# Mutating a nanobody against RNA polymerase sigma70 factor

The target is RNA polymerase sigma70 factor from Streptomycetaceae.

Target sequence: MLVRRHGPVLLRLAEQLLGSAAEAEDAVQEALVSAWRRLPEFRREAAFGSWMYRIVTNRCLNVLRARRPLTPLEAVAEPAAPESTASPERAAVTGAAVHALHEALSGLSPEQRACWVLREFHDLSYEDIAKTVGISQQAVRGRIFRARRALTEAMAAWR

Starting nanobody sequence: DVQLVESGGGLVQPGGSLRLSCAASGFTSSIGKMGWFRQAPGKEREFIGAIFIGINYIFYAVSEKGRFTISRDNSKNTLYLQMNSLRPEDTAVYYCAARLSFESSSEPYTYWGQGTLVTVSS

Predicted starting complex, target first:
Amino acid sequence: MLVRRHGPVLLRLAEQLLGSAAEAEDAVQEALVSAWRRLPEFRREAAFGSWMYRIVTNRCLNVLRARRPLTPLEAVAEPAAPESTASPERAAVTGAAVHALHEALSGLSPEQRACWVLREFHDLSYEDIAKTVGISQQAVRGRIFRARRALTEAMAAWR
Amino acid sequence: DVQLVESGGGLVQPGGSLRLSCAASGFTSSIGKMGWFRQAPGKEREFIGAIFIGINYIFYAVSEKGRFTISRDNSKNTLYLQMNSLRPEDTAVYYCAARLSFESSSEPYTYWGQGTLVTVSS
């Protein structure tokens, strides 16, 4: 059904935002429970996918905002370890770069991270990101711009 | 003028391999992201995978099962898609797409190639 079709992408979104497979599973589970309780009302709306992105993203933002100095990245290399490794070169670059990217993401504010992830990994427009995060489009542009600069600097050694 | 030109498509038997190329030209600013998409007849366009060029980070669609590999030539503005173990279901027009590093566009990808046809037929 619609929930099953979106589950894998929502889990990936949560993992990208939280950097932890366990926290991502919890966040998606909580979001799905919330969505099921409102599903009869929502099925009359055209934007089920966008609605689910909003619920999951906001859950993840709440988790990030509750964190204090701890940024666990232990799930990045294990659960996302790509089985798509067709060559040793691909595997080496992908694994190290994935870890470095998640370290750099941990240096962003929750909103910067959410805006960047939604834009760059999930192809949402600025308008849809604004609706998802609950901020203005102008604010989305600013957060993405700052995120891109910060990530470019943090990842400079990987060029 | 900015161009993305795909090549390498053609007819291949099931189980075969193809390597697609996307040559980028005419860009006056840094390319920040390049990606591969496909569209089968009567279906919606499907994301395959992409690279963030400035940070050398490659990622694939959740549905991707590891038969496809994205790579880039460091000395060229050329993106590759290596496709192995091809199946009839992989028959589609394959598109290359790009976005500049700090482009203000609201779209995730703003430049698209014309596409190259891949036909997998027994």

All structures and binding effects here are predicted by computer, not measured in a lab.

## Step 1: p.Tyr57Leu

The binder's Tyr57 (numbered sequentially along the chain) sits in CDR2, against the target's Ala97, Val98, Leu101 and Phe121. The mutation p.Tyr57Leu is predicted to improve binding, and the variant becomes the parent sequence.

Leucine keeps only the Ala97 and Leu101 contacts. It suits this hydrophobic patch, but the contacts alone don't explain the gain.

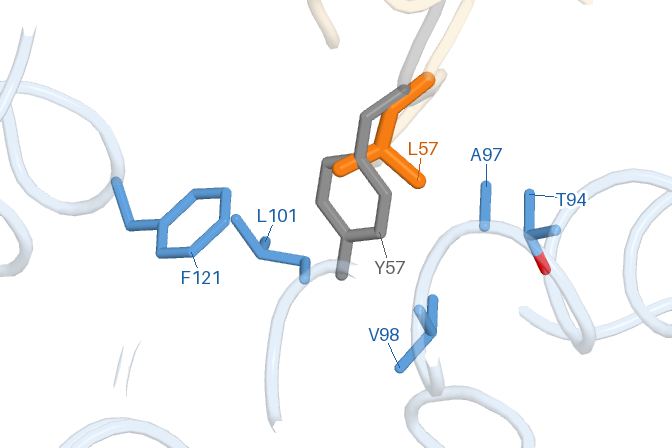
The p.Tyr57Leu site, with the old side chain gray, the new one orange, and target residues Thr94, Ala97, Val98, Leu101 and Phe121 blue. Each close-up shows one of several predicted models, with close polar atoms joined by dashes; the text goes by what most predictions agree on, which may be fewer bonds.

## Step 2: p.Thr110Asp

Thr110 in CDR3 has no lasting contact with the target. In terms of predicted binding, p.Thr110Asp is neither a gain nor a loss, so the parent sequence stays. Aspartate finds no partner either, which probably makes its charge unimportant.

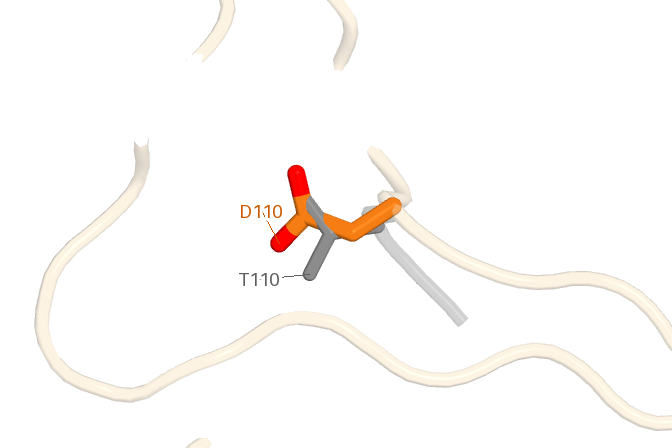
The p.Thr110Asp site, with no target residue near enough to draw.

## Step 3: p.Pro108Tyr

Pro108 in CDR3 rests on the target's Arg119 and Asp123. With p.Pro108Tyr introduced, modelled affinity falls sharply, and proline stays.

The variant cannot be placed reliably on the target. Tyrosine may be too bulky, or the loop may need proline's rigidity.

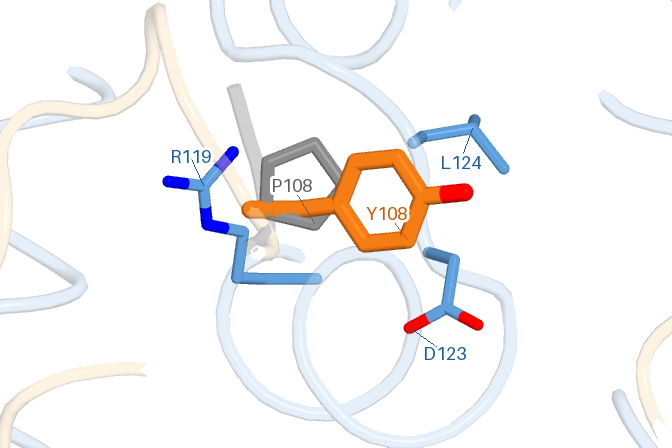
The p.Pro108Tyr variant laid onto the parent's pose, beside target Arg119, Asp123 and Leu124.

## Step 4: p.Ser104Arg

Ser104 in CDR3 just grazes the target's Tyr126 and Arg141. Following p.Ser104Arg, the nanobody is expected to bind far less tightly, and the mutation is dropped.

No dependable binding position emerges. A long, positive side chain could crowd or repel the target's Arg141.

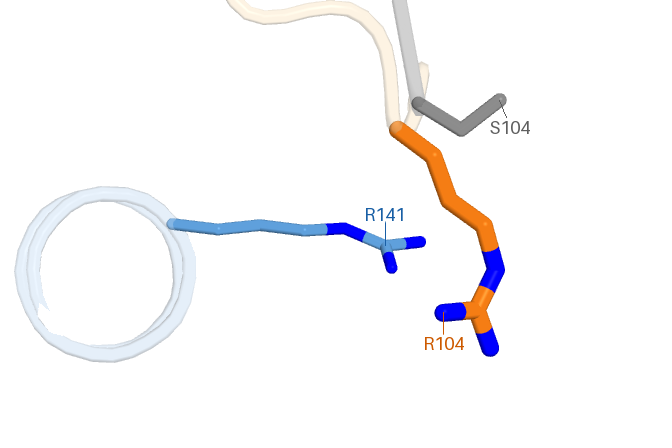
The p.Ser104Arg variant laid onto the parent's pose, beside target Arg141.

## Step 5: p.Phe102Arg and p.Ser106Thr

In CDR3, Phe102 lies against the target's Phe145, and the Ser106 backbone hydrogen-bonds to target Arg119. Together, p.Phe102Arg and p.Ser106Thr are predicted to impair binding severely, so neither is kept.

The binder shifts, and Arg102 has no stable partner. Thr106 hydrogen-bonds to target Tyr126 and Arg148 and touches Ile144 and Phe145. Binder Glu107 gains a salt bridge to Arg119, but its backbone and that of Ser105 let go of this arginine, and binder Lys33 loses its bridge to target Asp123. Losing the aromatic pairing may hurt, though neither mutation is tested alone.

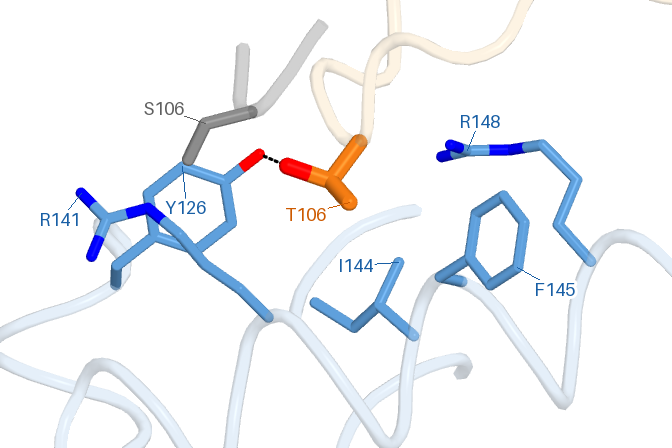
The p.Ser106Thr site, with the old binder laid onto the new pose near target Tyr126, Ile144, Phe145 and Arg148.

## Step 6: p.Ile58Val

Ile58 in CDR2 only brushes the target's Thr94. For computed binding, p.Ile58Val comes out level with the parent sequence, which is retained. The shorter valine loses that touch, suggesting it contributes little.

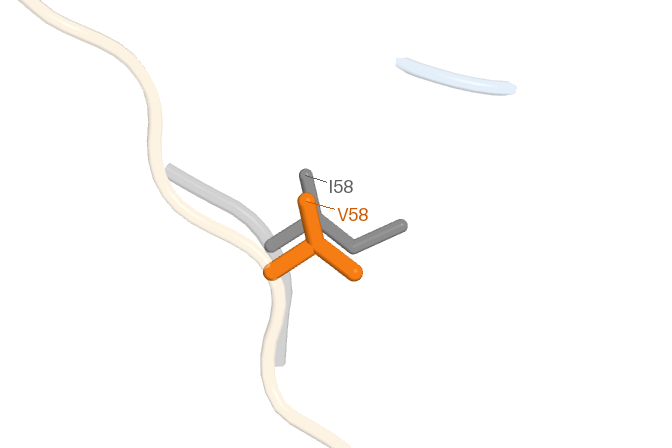
The p.Ile58Val site, with no target residue close enough to show.

## Step 7: p.Pro108Val

This step returns to the binder's Pro108, next to target Arg119 and Asp123. With p.Pro108Val in place, predicted affinity drops steeply, and proline stays.

Valine touches the same residues, so contacts don't account for the loss. Since both small valine and large tyrosine fare badly, proline's restraint on the backbone is the likelier explanation.

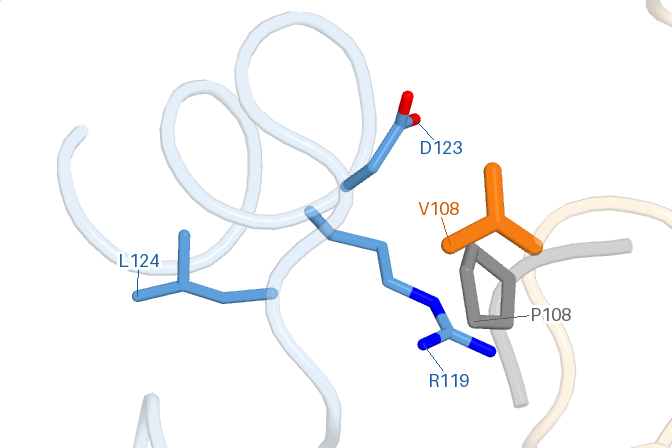
The p.Pro108Val site with target Arg119, Asp123 and Leu124.

## Step 8: p.Phe52Leu

Phe52 in CDR2 presses against the target's Trp116, Glu120 and Phe121. After p.Phe52Leu, the nanobody is expected to bind much more tightly. The parent sequence now carries Leu52 and Leu57.

Leu52 keeps Trp116 and Glu120 but gives up Phe121. Meanwhile, the binder's Ile55 reaches Trp116 and its Leu57 reaches Phe121. A smaller hydrophobic residue plausibly lets its neighbors settle closer to the target.

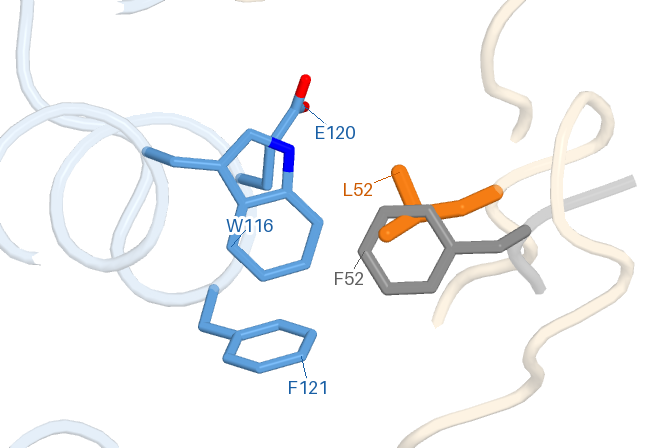
The p.Phe52Leu site with target Trp116, Glu120 and Phe121.

## Step 9: p.Arg99Tyr

Arg99 in CDR3 forms a salt bridge with target Glu120 but lies near the like-charged Arg148. The mutation p.Arg99Tyr makes no real difference to predicted binding and is not kept.

Tyrosine touches and hydrogen-bonds to both residues. Other CDR3 contacts come and go: Phe102 gains target Arg149, for example, while Ser104 loses its bond to Arg141. These changes may roughly cancel.

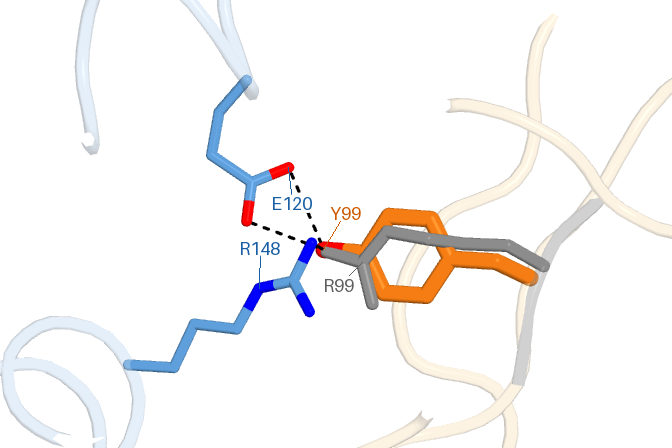
The p.Arg99Tyr site with target Glu120 and Arg148.

## Step 10: p.Arg99Met

The binder's Arg99, bridged to target Glu120, now becomes methionine. In modelled binding, p.Arg99Met is neither ahead of nor behind the parent sequence, so arginine remains.

Methionine only skims target Arg119, Glu120 and Arg148, while the binder's Ser101 backbone gains a hydrogen bond to Arg148. Removing an attraction and a repulsion together may leave little net change.

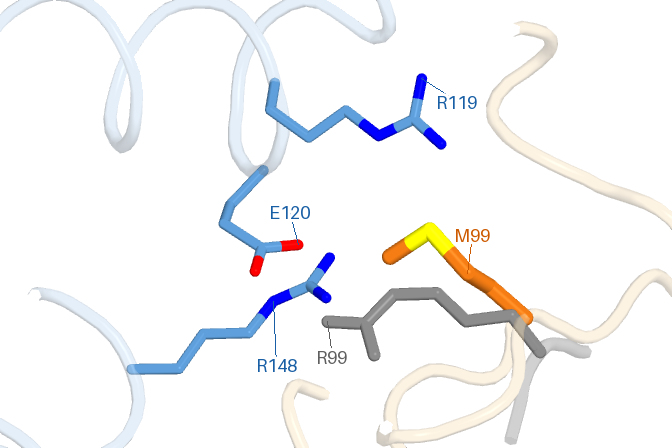
The p.Arg99Met site with target Arg119, Glu120 and Arg148.

## Step 11: p.Leu57Phe and p.Arg99Asn

The binder's Leu57 touches target Leu101 and Phe121, and its Arg99 pairs with Glu120. With p.Leu57Phe and p.Arg99Asn introduced, computed affinity falls a long way, and both are discarded.

The nanobody adopts a different pose, with Phe57 against target Leu101, Trp116, Leu151 and Met155, and Asn99 without a steady partner. Either mutation, or their combination, could be responsible.

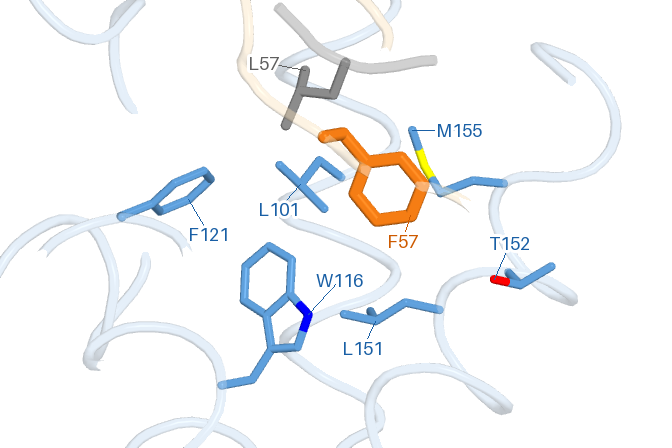
The p.Leu57Phe site with target residues including Leu101, Trp116, Phe121, Leu151 and Met155.

## Step 12: p.Leu57Tyr and p.Ser106Asn

Binder Leu57 still meets target Leu101 and Phe121, while binder Ser106 hydrogen-bonds to Arg119 and the Tyr126 backbone. Following p.Leu57Tyr and p.Ser106Asn, the nanobody is predicted to bind more tightly. Both join Leu52 in the parent sequence.

The restored Tyr57 again covers target Ala97, Val98, Leu101 and Phe121. Asn106 keeps serine's hydrogen bonds, and its longer amide side chain adds one to the target's Glu127 backbone. Either could help, and the credit cannot be divided.

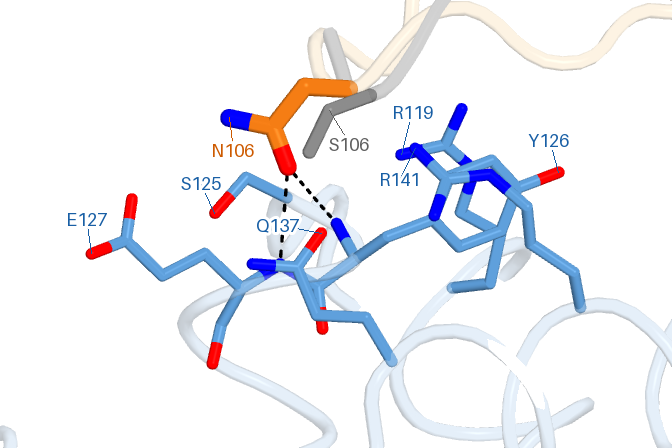
The p.Ser106Asn site with target residues including Arg119, Tyr126 and Glu127.

## Step 13: p.Glu103Trp

Glu103 in CDR3 forms salt bridges with target Arg119 and Arg148 and hydrogen-bonds to Tyr126. The mutation p.Glu103Trp is expected to impair binding greatly, so glutamate stays.

The pose shifts, placing tryptophan among target Leu101, Trp116, Leu151, Thr152 and Met155. Binder Leu52 loses its packing, and Lys33 its bridge to target Asp123. The new hydrophobic contacts apparently cannot replace a negative charge between two arginines.

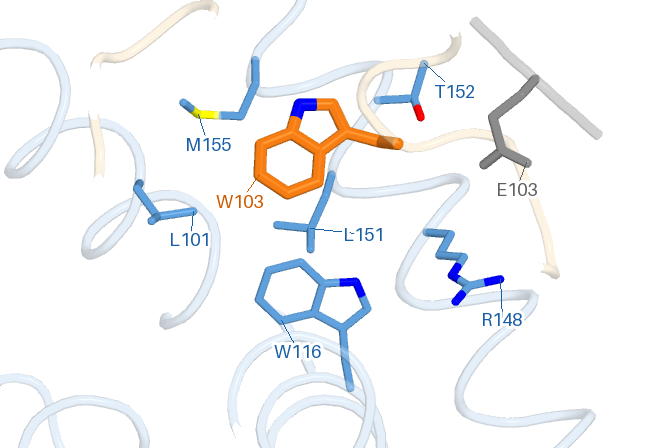
The p.Glu103Trp site, with the old binder laid onto the new pose near target Leu101, Trp116, Arg148, Leu151 and Met155.

## Step 14: p.Ser104Glu

The binder's Ser104 now hydrogen-bonds through its backbone to target Arg141. In terms of predicted binding, p.Ser104Glu roughly matches the parent sequence and is not adopted.

The backbone bond persists, with no added salt bridge. Tolerance of glutamate suggests that arginine's trouble here is more charge than size.

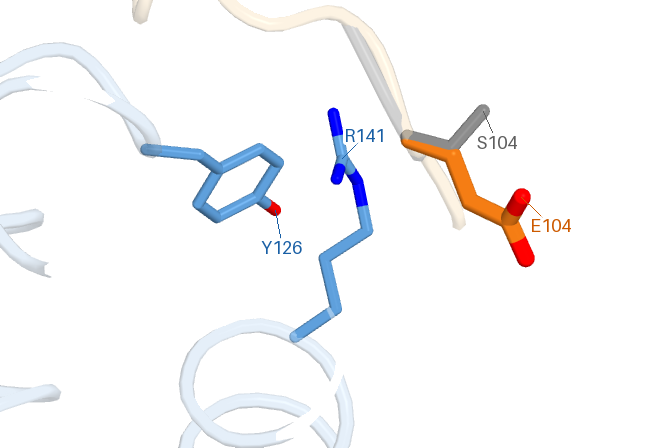
The p.Ser104Glu site with target Tyr126 and Arg141.

## Step 15: p.Tyr109Lys

Tyr109 in CDR3 leans on the target's Asp123. With p.Tyr109Lys introduced, modelled affinity falls, and tyrosine is retained.

Despite its opposite charge, lysine makes no lasting contact with Asp123. The binder's Lys33 also loses its salt bridge to target Glu120, Phe102 leaves Phe145, and Glu107 loses its backbone bond to Arg119. The tyrosine ring may help position the loop.

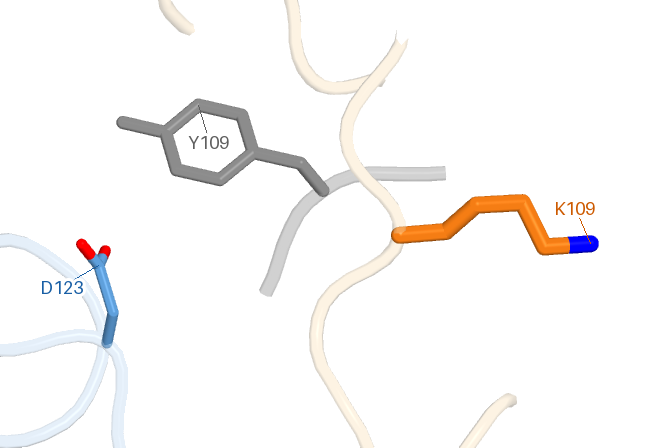
The p.Tyr109Lys site with target Asp123.

## The final design

The best design comes from step 12: DVQLVESGGGLVQPGGSLRLSCAASGFTSSIGKMGWFRQAPGKEREFIGAILIGINYIFYAVSEKGRFTISRDNSKNTLYLQMNSLRPEDTAVYYCAARLSFESSNEPYTYWGQGTLVTVSS

It differs from the start by p.Phe52Leu and p.Ser106Asn, since position 57 is back to tyrosine. Its predicted binding is far better, and its interface is modelled with confidence.

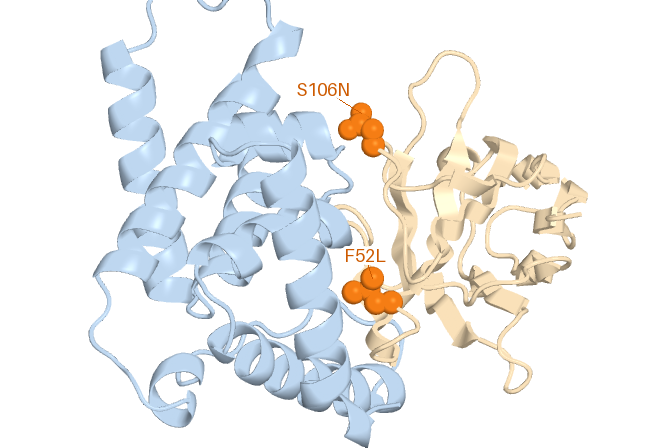
The final complex, with the target pale blue, the binder pale orange, and the side chains from p.Phe52Leu and p.Ser106Asn as orange spheres.

## What this target wants

The predictions favor a hydrophobic CDR2 against the target's helical patch around Leu101, Trp116 and Phe121. Binder position 52 does better with leucine than phenylalanine, alongside Ile55 and Phe59. At 57, leucine beats tyrosine when Phe52 is present, but that choice is not isolated with Leu52.

In CDR3, they favor acidic Glu103 between the target's Arg119 and Arg148, rigid Pro108 and aromatic Tyr109. Aromatic Phe102 and hydrogen-bonding Asn106 also look useful, though both are tested only in paired mutations. Elsewhere, the binder's Lys33 pairs with target Glu120 and Asp123, and framework residues Tyr60 and Val62 meet target Arg12.

Binder positions 58 and 110 tolerate the mutations tried, and 99 accepts tyrosine or methionine. The predictions argue against arginine at 104, lysine at 109, tryptophan at 103, and replacing the proline at 108.